# Side-chain changes in a minibinder against a YjgF-like protein

The binder covered a surface of a YjgF-like protein from Eurotiales where a helical stretch rich in aromatic residues met two loops, one largely polar and the other bearing proline, phenylalanine and glutamate. The 93-residue minibinder faced this surface with its third and fourth helices. All complexes were modelled, and the binding outcomes drawn from them are predictions, not measurements.

Target sequence: MFPIPSYSRPGRGQHFQEAYGFAEACIAGDRMEIAGQTGMSPTSTEVPPTLEEEVAQAFTNINEVILYTLEKAKPDLRASVKTGWDRVVKMRTYHVQLPQTREKIINLMVENVKKWCPDHQPTWTMLGIEALPFEGQNLEIEVDVFLG

Starting binder sequence: GKFDSPEEIVELVRREEGEDLAELVRELFNLKDDIEELEPGTFLAHMYAFGIDQIANDLQDAIEAGDEEKIREIRKSMERLAAQARRYRRRIQ

This is the structural model for those sequences.
């Protein structure tokens, strides 16, 4: 049997993969599956103090996981993209207190999608959820990444 | 940036950056210990412990590099993390 390759960035990603058995990314054929990314600090458990910073950090975190994984697994593709978002085809976004923040969070999400995806437009499913694990978290973003 | 004990980094910070930042670092380590005691071995306790150790290590690196702008950024992040951790500790008490 040929195992599915898994990837996690040094530091928190590798530490928690070892401790809890989940990876930041897996590659299966022409798809990369990544763990949902929050707006938390990539190195500490800090949640940014504003929704603007939290959203921006979540988009940045997605970019960094994808780029790290491409560098390790697909270096030619890594060299051909400007950001990891260049290969994103679908995003699913999960928002705490969506009824209370709807207009603001939609505007922030659209702003960031346009910033990171100026040359293509991923599909988008947006959902309200009850909670995320850490105090003060407002969103998590899950993406589908195409490698072909 | 690596340290053998909380006392080592707290003393470095006190010497190089002053008492206020040293006490903030001490508070973070106390919060780490309190959370671990309240819910030992849980995923969230582990995440807090890792995050607190990492930001303390980042502060040590910035001090050793003499990067004053980075030190100011990290101080703000530590203040936010301490507030976040204090709220969590209250919820699980």

## Round 1: F50→A/Q84→E

F50→A/Q84→E was predicted to be highly unfavorable for binding. Binder F50 had rested against target G11, R12, H15 and F16, while binder Q84 had hydrogen-bonded to the backbone of target T45 and V47. The variant could not be placed reliably. Losing the ring or bringing a negative charge near the loop backbone could each have been responsible.

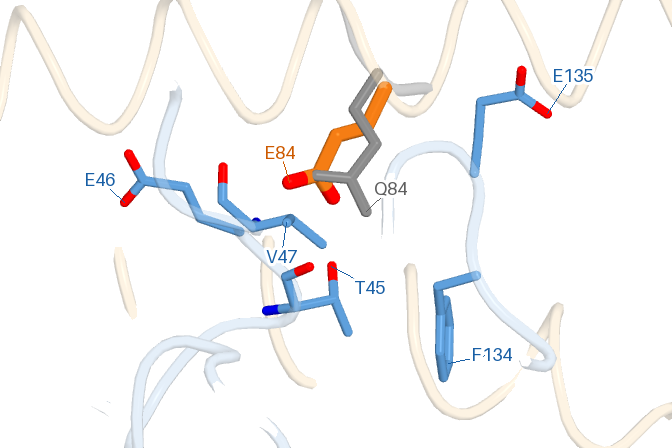
Q84→E laid onto the earlier pose near target T45, E46 and V47, with the old side chain gray, the new one orange and target residues blue. Throughout, dashed lines are the polar contacts of just the one model drawn; only those that persist from model to model count as bonds in the text.

## Round 2: Y48→L

The predicted consequence of Y48→L was preserved binding. Leucine, like tyrosine, lay against target F134, suggesting that this contact did not require a ring. A few contacts elsewhere lapsed, and Y48 was retained.

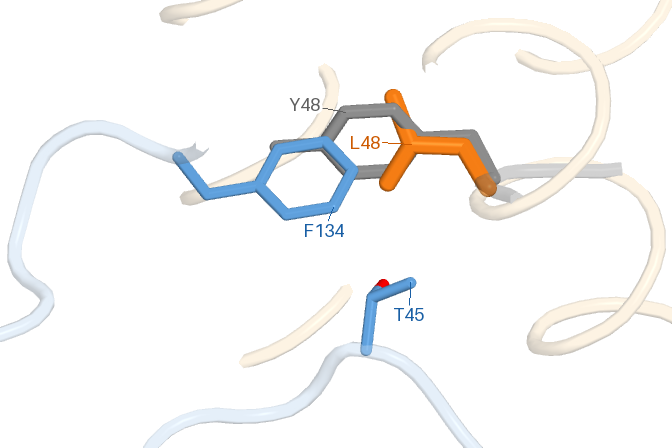
Y48→L beside target T45 and F134.

## Round 3: F43→V

With F43→V, predicted binding fell far below that of the starting design. On the binder's third helix, F43 had nestled among target F16, Y20 and F22. Valine was probably too short to reach this aromatic cluster, and no dependable binding arrangement emerged.

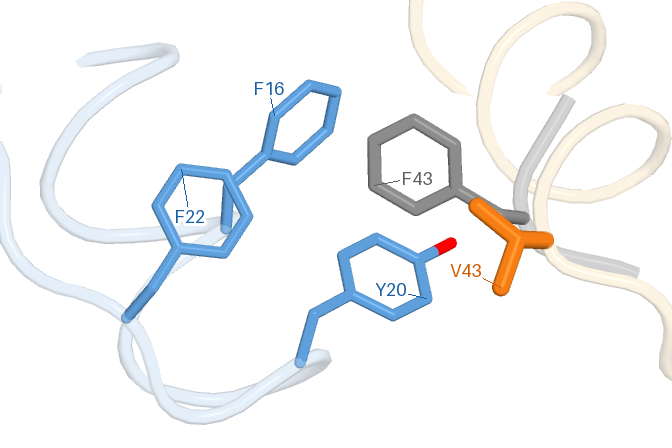
F43→V with target F16, Y20 and F22.

## Round 4: G51→H/S77→Y

G51→H/S77→Y was strongly unfavorable for modelled binding. Binder G51 had skimmed target T43, S44 and T45, and binder S77 had hydrogen-bonded to target E46. Both changes added bulk beside the same loop, so crowding may explain why the complex became uncertain, although their effects were not separated.

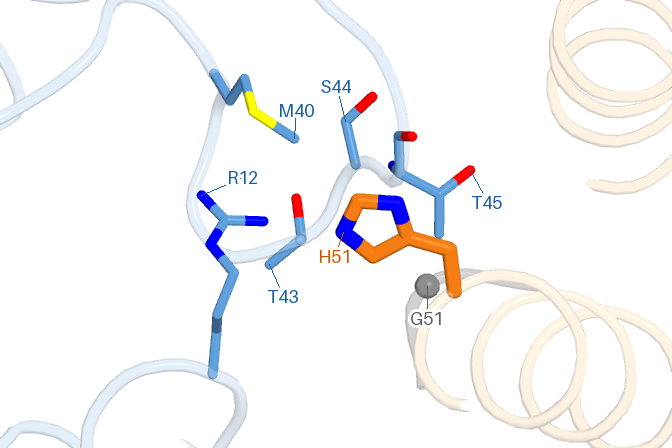
G51→H near target T43, S44 and T45.

## Round 5: F50→W

F50→W strengthened predicted binding. Tryptophan kept the contacts with target G11, R12, H15 and F16 and also reached T43, S44 and T45. The larger ring appeared to bridge the target's helix and loop, outweighing a lost contact between binder L81 and target T45. This variant became the best design so far.

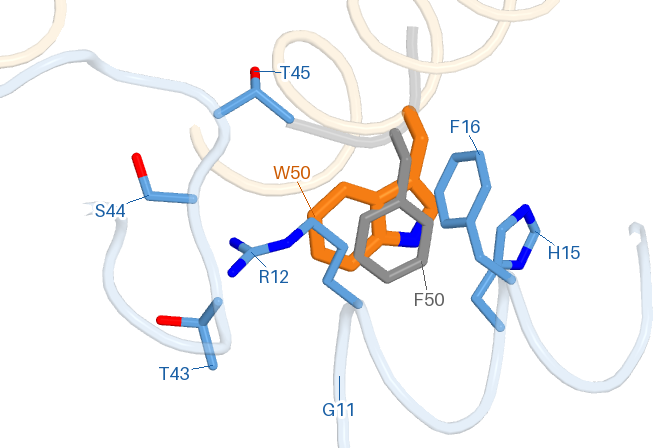
F50→W with target G11, R12, H15, F16 and T43 to T45.

## Round 6: H46→N/D58→E

Relative to the best design so far, H46→N/D58→E weakened predicted binding. Binder H46 had hydrogen-bonded to target H15 and Y20 and leaned on F16, whereas asparagine only brushed Y20. Binder E58, like the aspartate before it, hardly met target T43. Binder F43, M47 and W50 each also lost a contact. The pair seemingly gave up interactions without replacing them and was dropped.

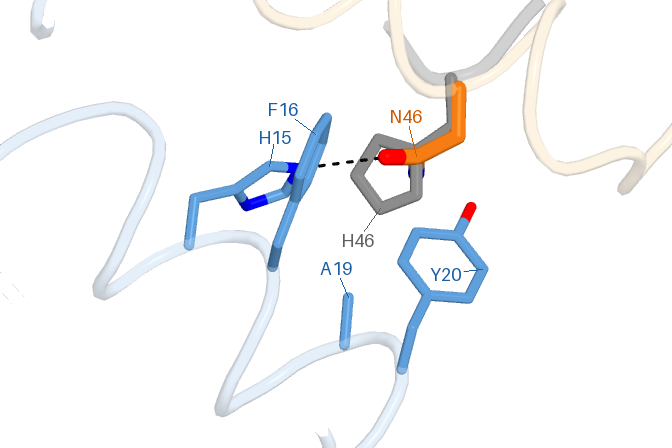
H46→N near target H15, F16 and Y20.

## Round 7: S77→H/R87→H

S77→H/R87→H was predicted to be roughly neutral for binding. On the binder's fourth helix, H77 kept serine's hydrogen bond to target E46 and added packing. Binder H87 hydrogen-bonded to target E135, which arginine had only grazed. These extra contacts brought no evident benefit, and neither change was kept.

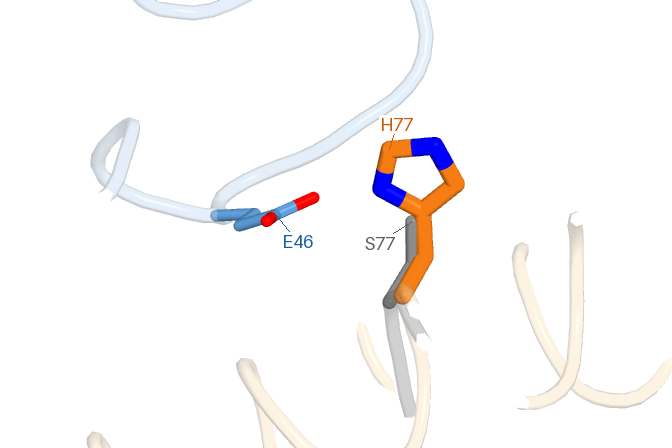
S77→H beside target E46.

## Round 8: W50→N/R80→W

The computed consequence of W50→N/R80→W was greatly weakened binding. Asparagine removed the broad ring spanning the target's helix and loop. Tryptophan removed binder R80, which had formed a salt bridge with target E46 and lain against P49. No credible complex was obtained, and either loss could have contributed.

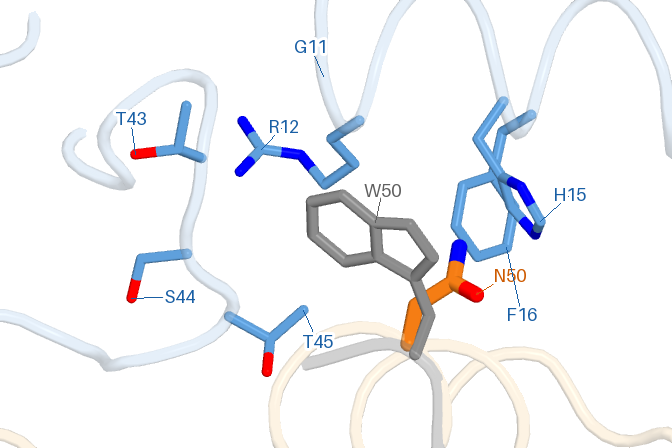
W50→N laid onto the earlier pose near target R12, H15, F16 and T43 to T45.

## Round 9: M47→A/W50→A/Y88→I

M47→A/W50→A/Y88→I left predicted binding far weaker than in the best design so far. Binder M47 had contacted target R12, F16, T45 and F134, linking all three parts of the site, while binder Y88 had scarcely reached target E135. The variant had no reliable placement, plausibly because the two alanines hollowed out the center of the interface.

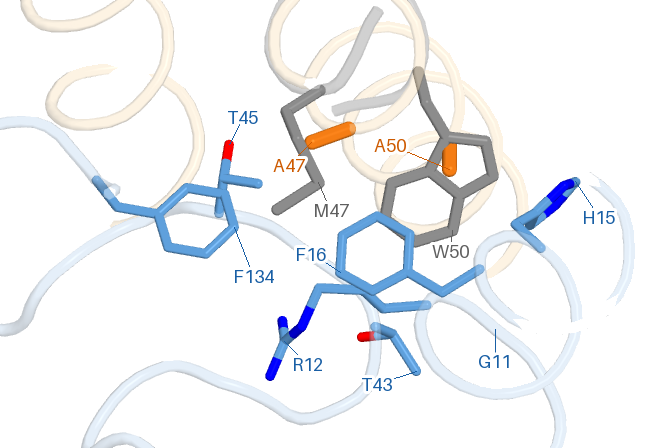
W50→A and M47→A with target R12, H15, F16, T45 and F134.

## Round 10: L44→Q/I55→L

L44→Q/I55→L was favorable for predicted binding. Binder L44 had offered only nonpolar contact to target P133 and F134. Glutamine stayed against F134 and hydrogen-bonded to the backbone of P133 and E135, as suits an amide beside an exposed loop. Binder L55 reached target S44, where isoleucine had made no lasting contact.

Nearby, binder F43 traded target F16 and F22 for P133 and F134, binder M47 gained target M40, and binder H46 lost target F16. Both changes were carried forward, with their individual contributions unresolved.

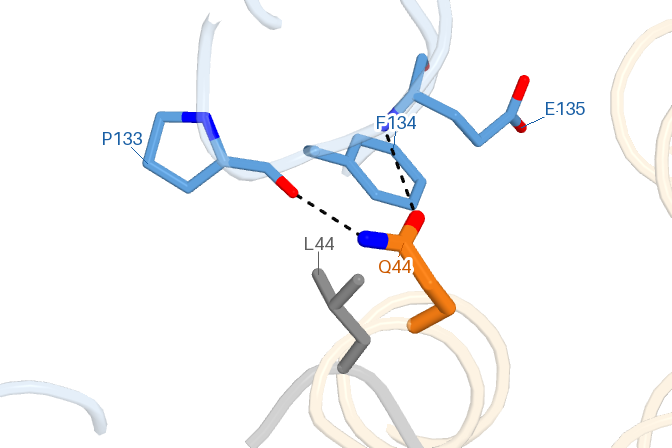
L44→Q beside target P133, F134 and E135.

## Round 11: G51→S

G51→S sharply weakened modelled binding. The backbone of binder G51 had by then been hydrogen-bonding to target S44. Serine lost that bond, though it packed against S44 and T45 and formed new hydrogen bonds to T45. Because the change was made alone, it suggested that even a small side chain disturbed the close approach of helix to loop.

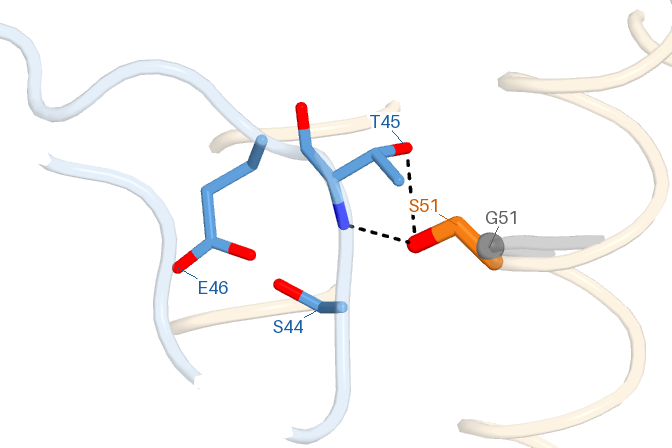
G51→S beside target S44, T45 and E46.

## Round 12: F43→W/Q44→F/L81→K

Against the best design so far, F43→W/Q44→F/L81→K was predicted to bind much more weakly. Binder W43 touched target F16 and Y20 but no longer P133 or F134, and binder F44 lost glutamine's backbone hydrogen bonds. Binder K81 exchanged leucine's packing on target E46 for hydrogen bonds to T45. Binder G51 and L55 also let go of target S44, so the fit seemed to loosen at both loops.

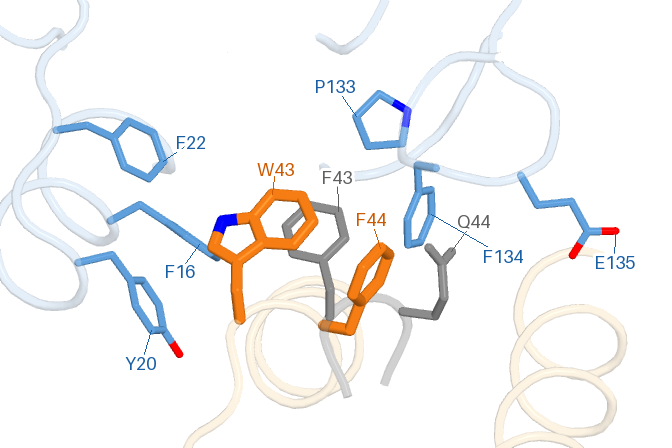
F43→W and Q44→F with target F16, Y20 and P133 to E135.

## Round 13: S77→I/L81→I

S77→I/L81→I was unfavorable for predicted binding. Both isoleucines lay against target E46, but serine's hydrogen bond to it was gone. Binder W50, G51 and L55 all lost target S44, while contacts with target F16 and Y20 were regained. A shift away from the loop may explain the decline, and the pair was not kept.

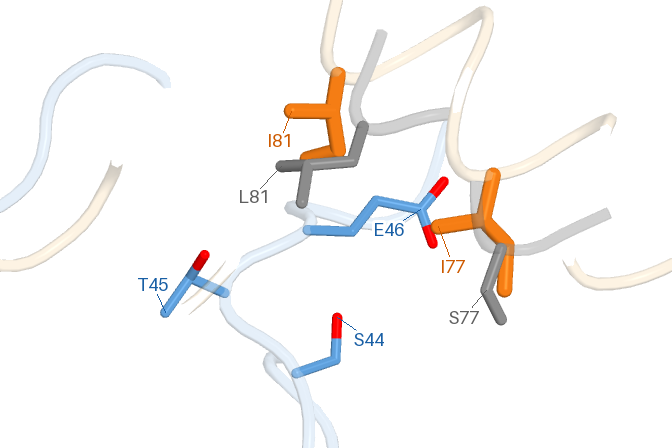
S77→I and L81→I near target S44, T45 and E46.

## Round 14: W50→R/Q84→E/Y88→R

The predicted consequence of W50→R/Q84→E/Y88→R was a large loss of binding. Arginine replaced the binder's central ring with a positive charge near target R12. Binder E84 could not donate glutamine's hydrogen bond to the backbone of target V47, and binder R88 replaced a ring that had settled against target E135. The model gave no trustworthy complex in which to separate these effects.

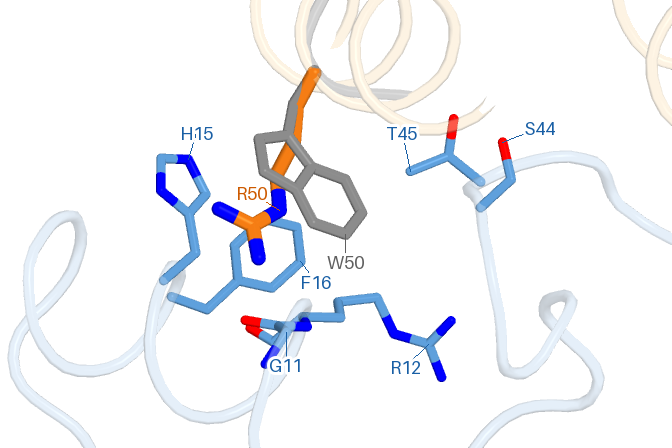
W50→R laid onto the earlier pose near target G11, R12, H15, S44 and T45.

## Round 15: H46→N/A56→L/D58→Q

H46→N/A56→L/D58→Q improved predicted binding relative to the best design so far, and all three changes were kept. Binder Q58 hydrogen-bonded to the backbone of target T43, which aspartate had only skirted. Binder position 56 made no consistent target contact before or after, and binder N46 gave up histidine's hydrogen bond to target H15.

H46→N had accompanied a predicted decline in round 6, so its effect probably depended on context or was outweighed here. The new bond from Q58 was a plausible source of the gain, but no variant isolated it.

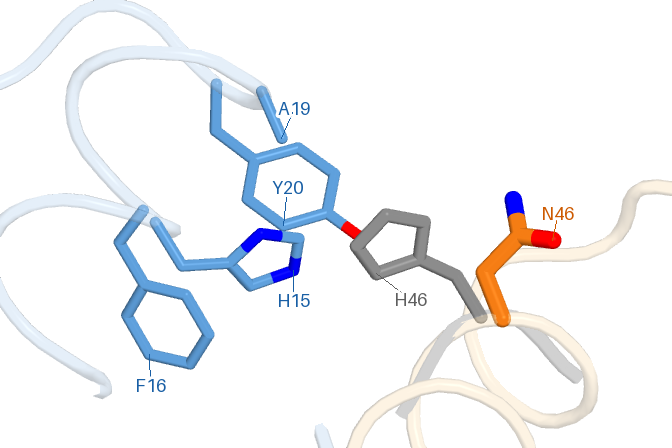
H46→N near target H15, F16 and Y20.

## The final design and what the target favors

The round 15 design was the best overall, with a confidently modelled interface and much stronger predicted binding than the start. It carried L44→Q/H46→N/F50→W/I55→L/A56→L/D58→Q.

Final binder sequence: GKFDSPEEIVELVRREEGEDLAELVRELFNLKDDIEELEPGTFQANMYAWGIDQLLNQLQDAIEAGDEEKIREIRKSMERLAAQARRYRRRIQ

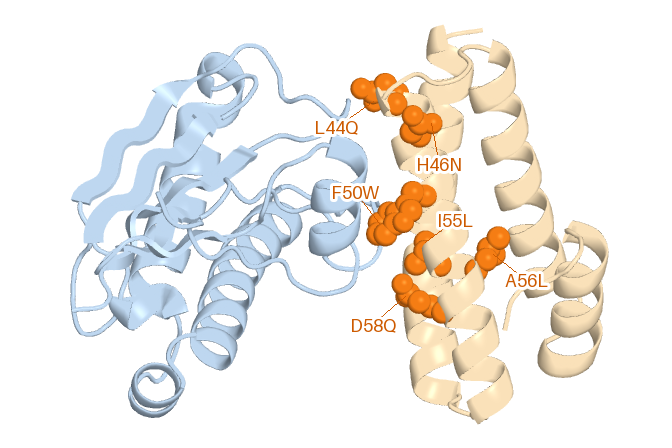
The final complex, with the target pale blue, the binder pale orange and side chains that differ from the start as orange spheres.

The predictions favored a nonpolar core on the binder's third helix. Tryptophan at 50 spanned the target's helix and T43 to T45 loop, phenylalanine at 43 met target Y20, P133 and F134, and M47 lay between target F16, M40, T45 and F134. Position 48 accepted either tyrosine or leucine. Glycine at 51 allowed a close approach to target S44, supported by L55.

Around this core, the favored designs offered hydrogen-bond donors to the target's loops. Binder glutamines at 44, 58 and 84 engaged the backbone, binder S77 bonded to target E46, and binder R80 and R91 paired with target E53 and E135, respectively.

The clearest things to avoid were shrinking binder F43 to valine and adding a side chain at 51. Small or charged residues at 50, glutamate at 84 and isoleucines at 77 and 81 also accompanied weaker predicted binding, though only in combined changes. Extra contacts alone did not ensure a predicted gain.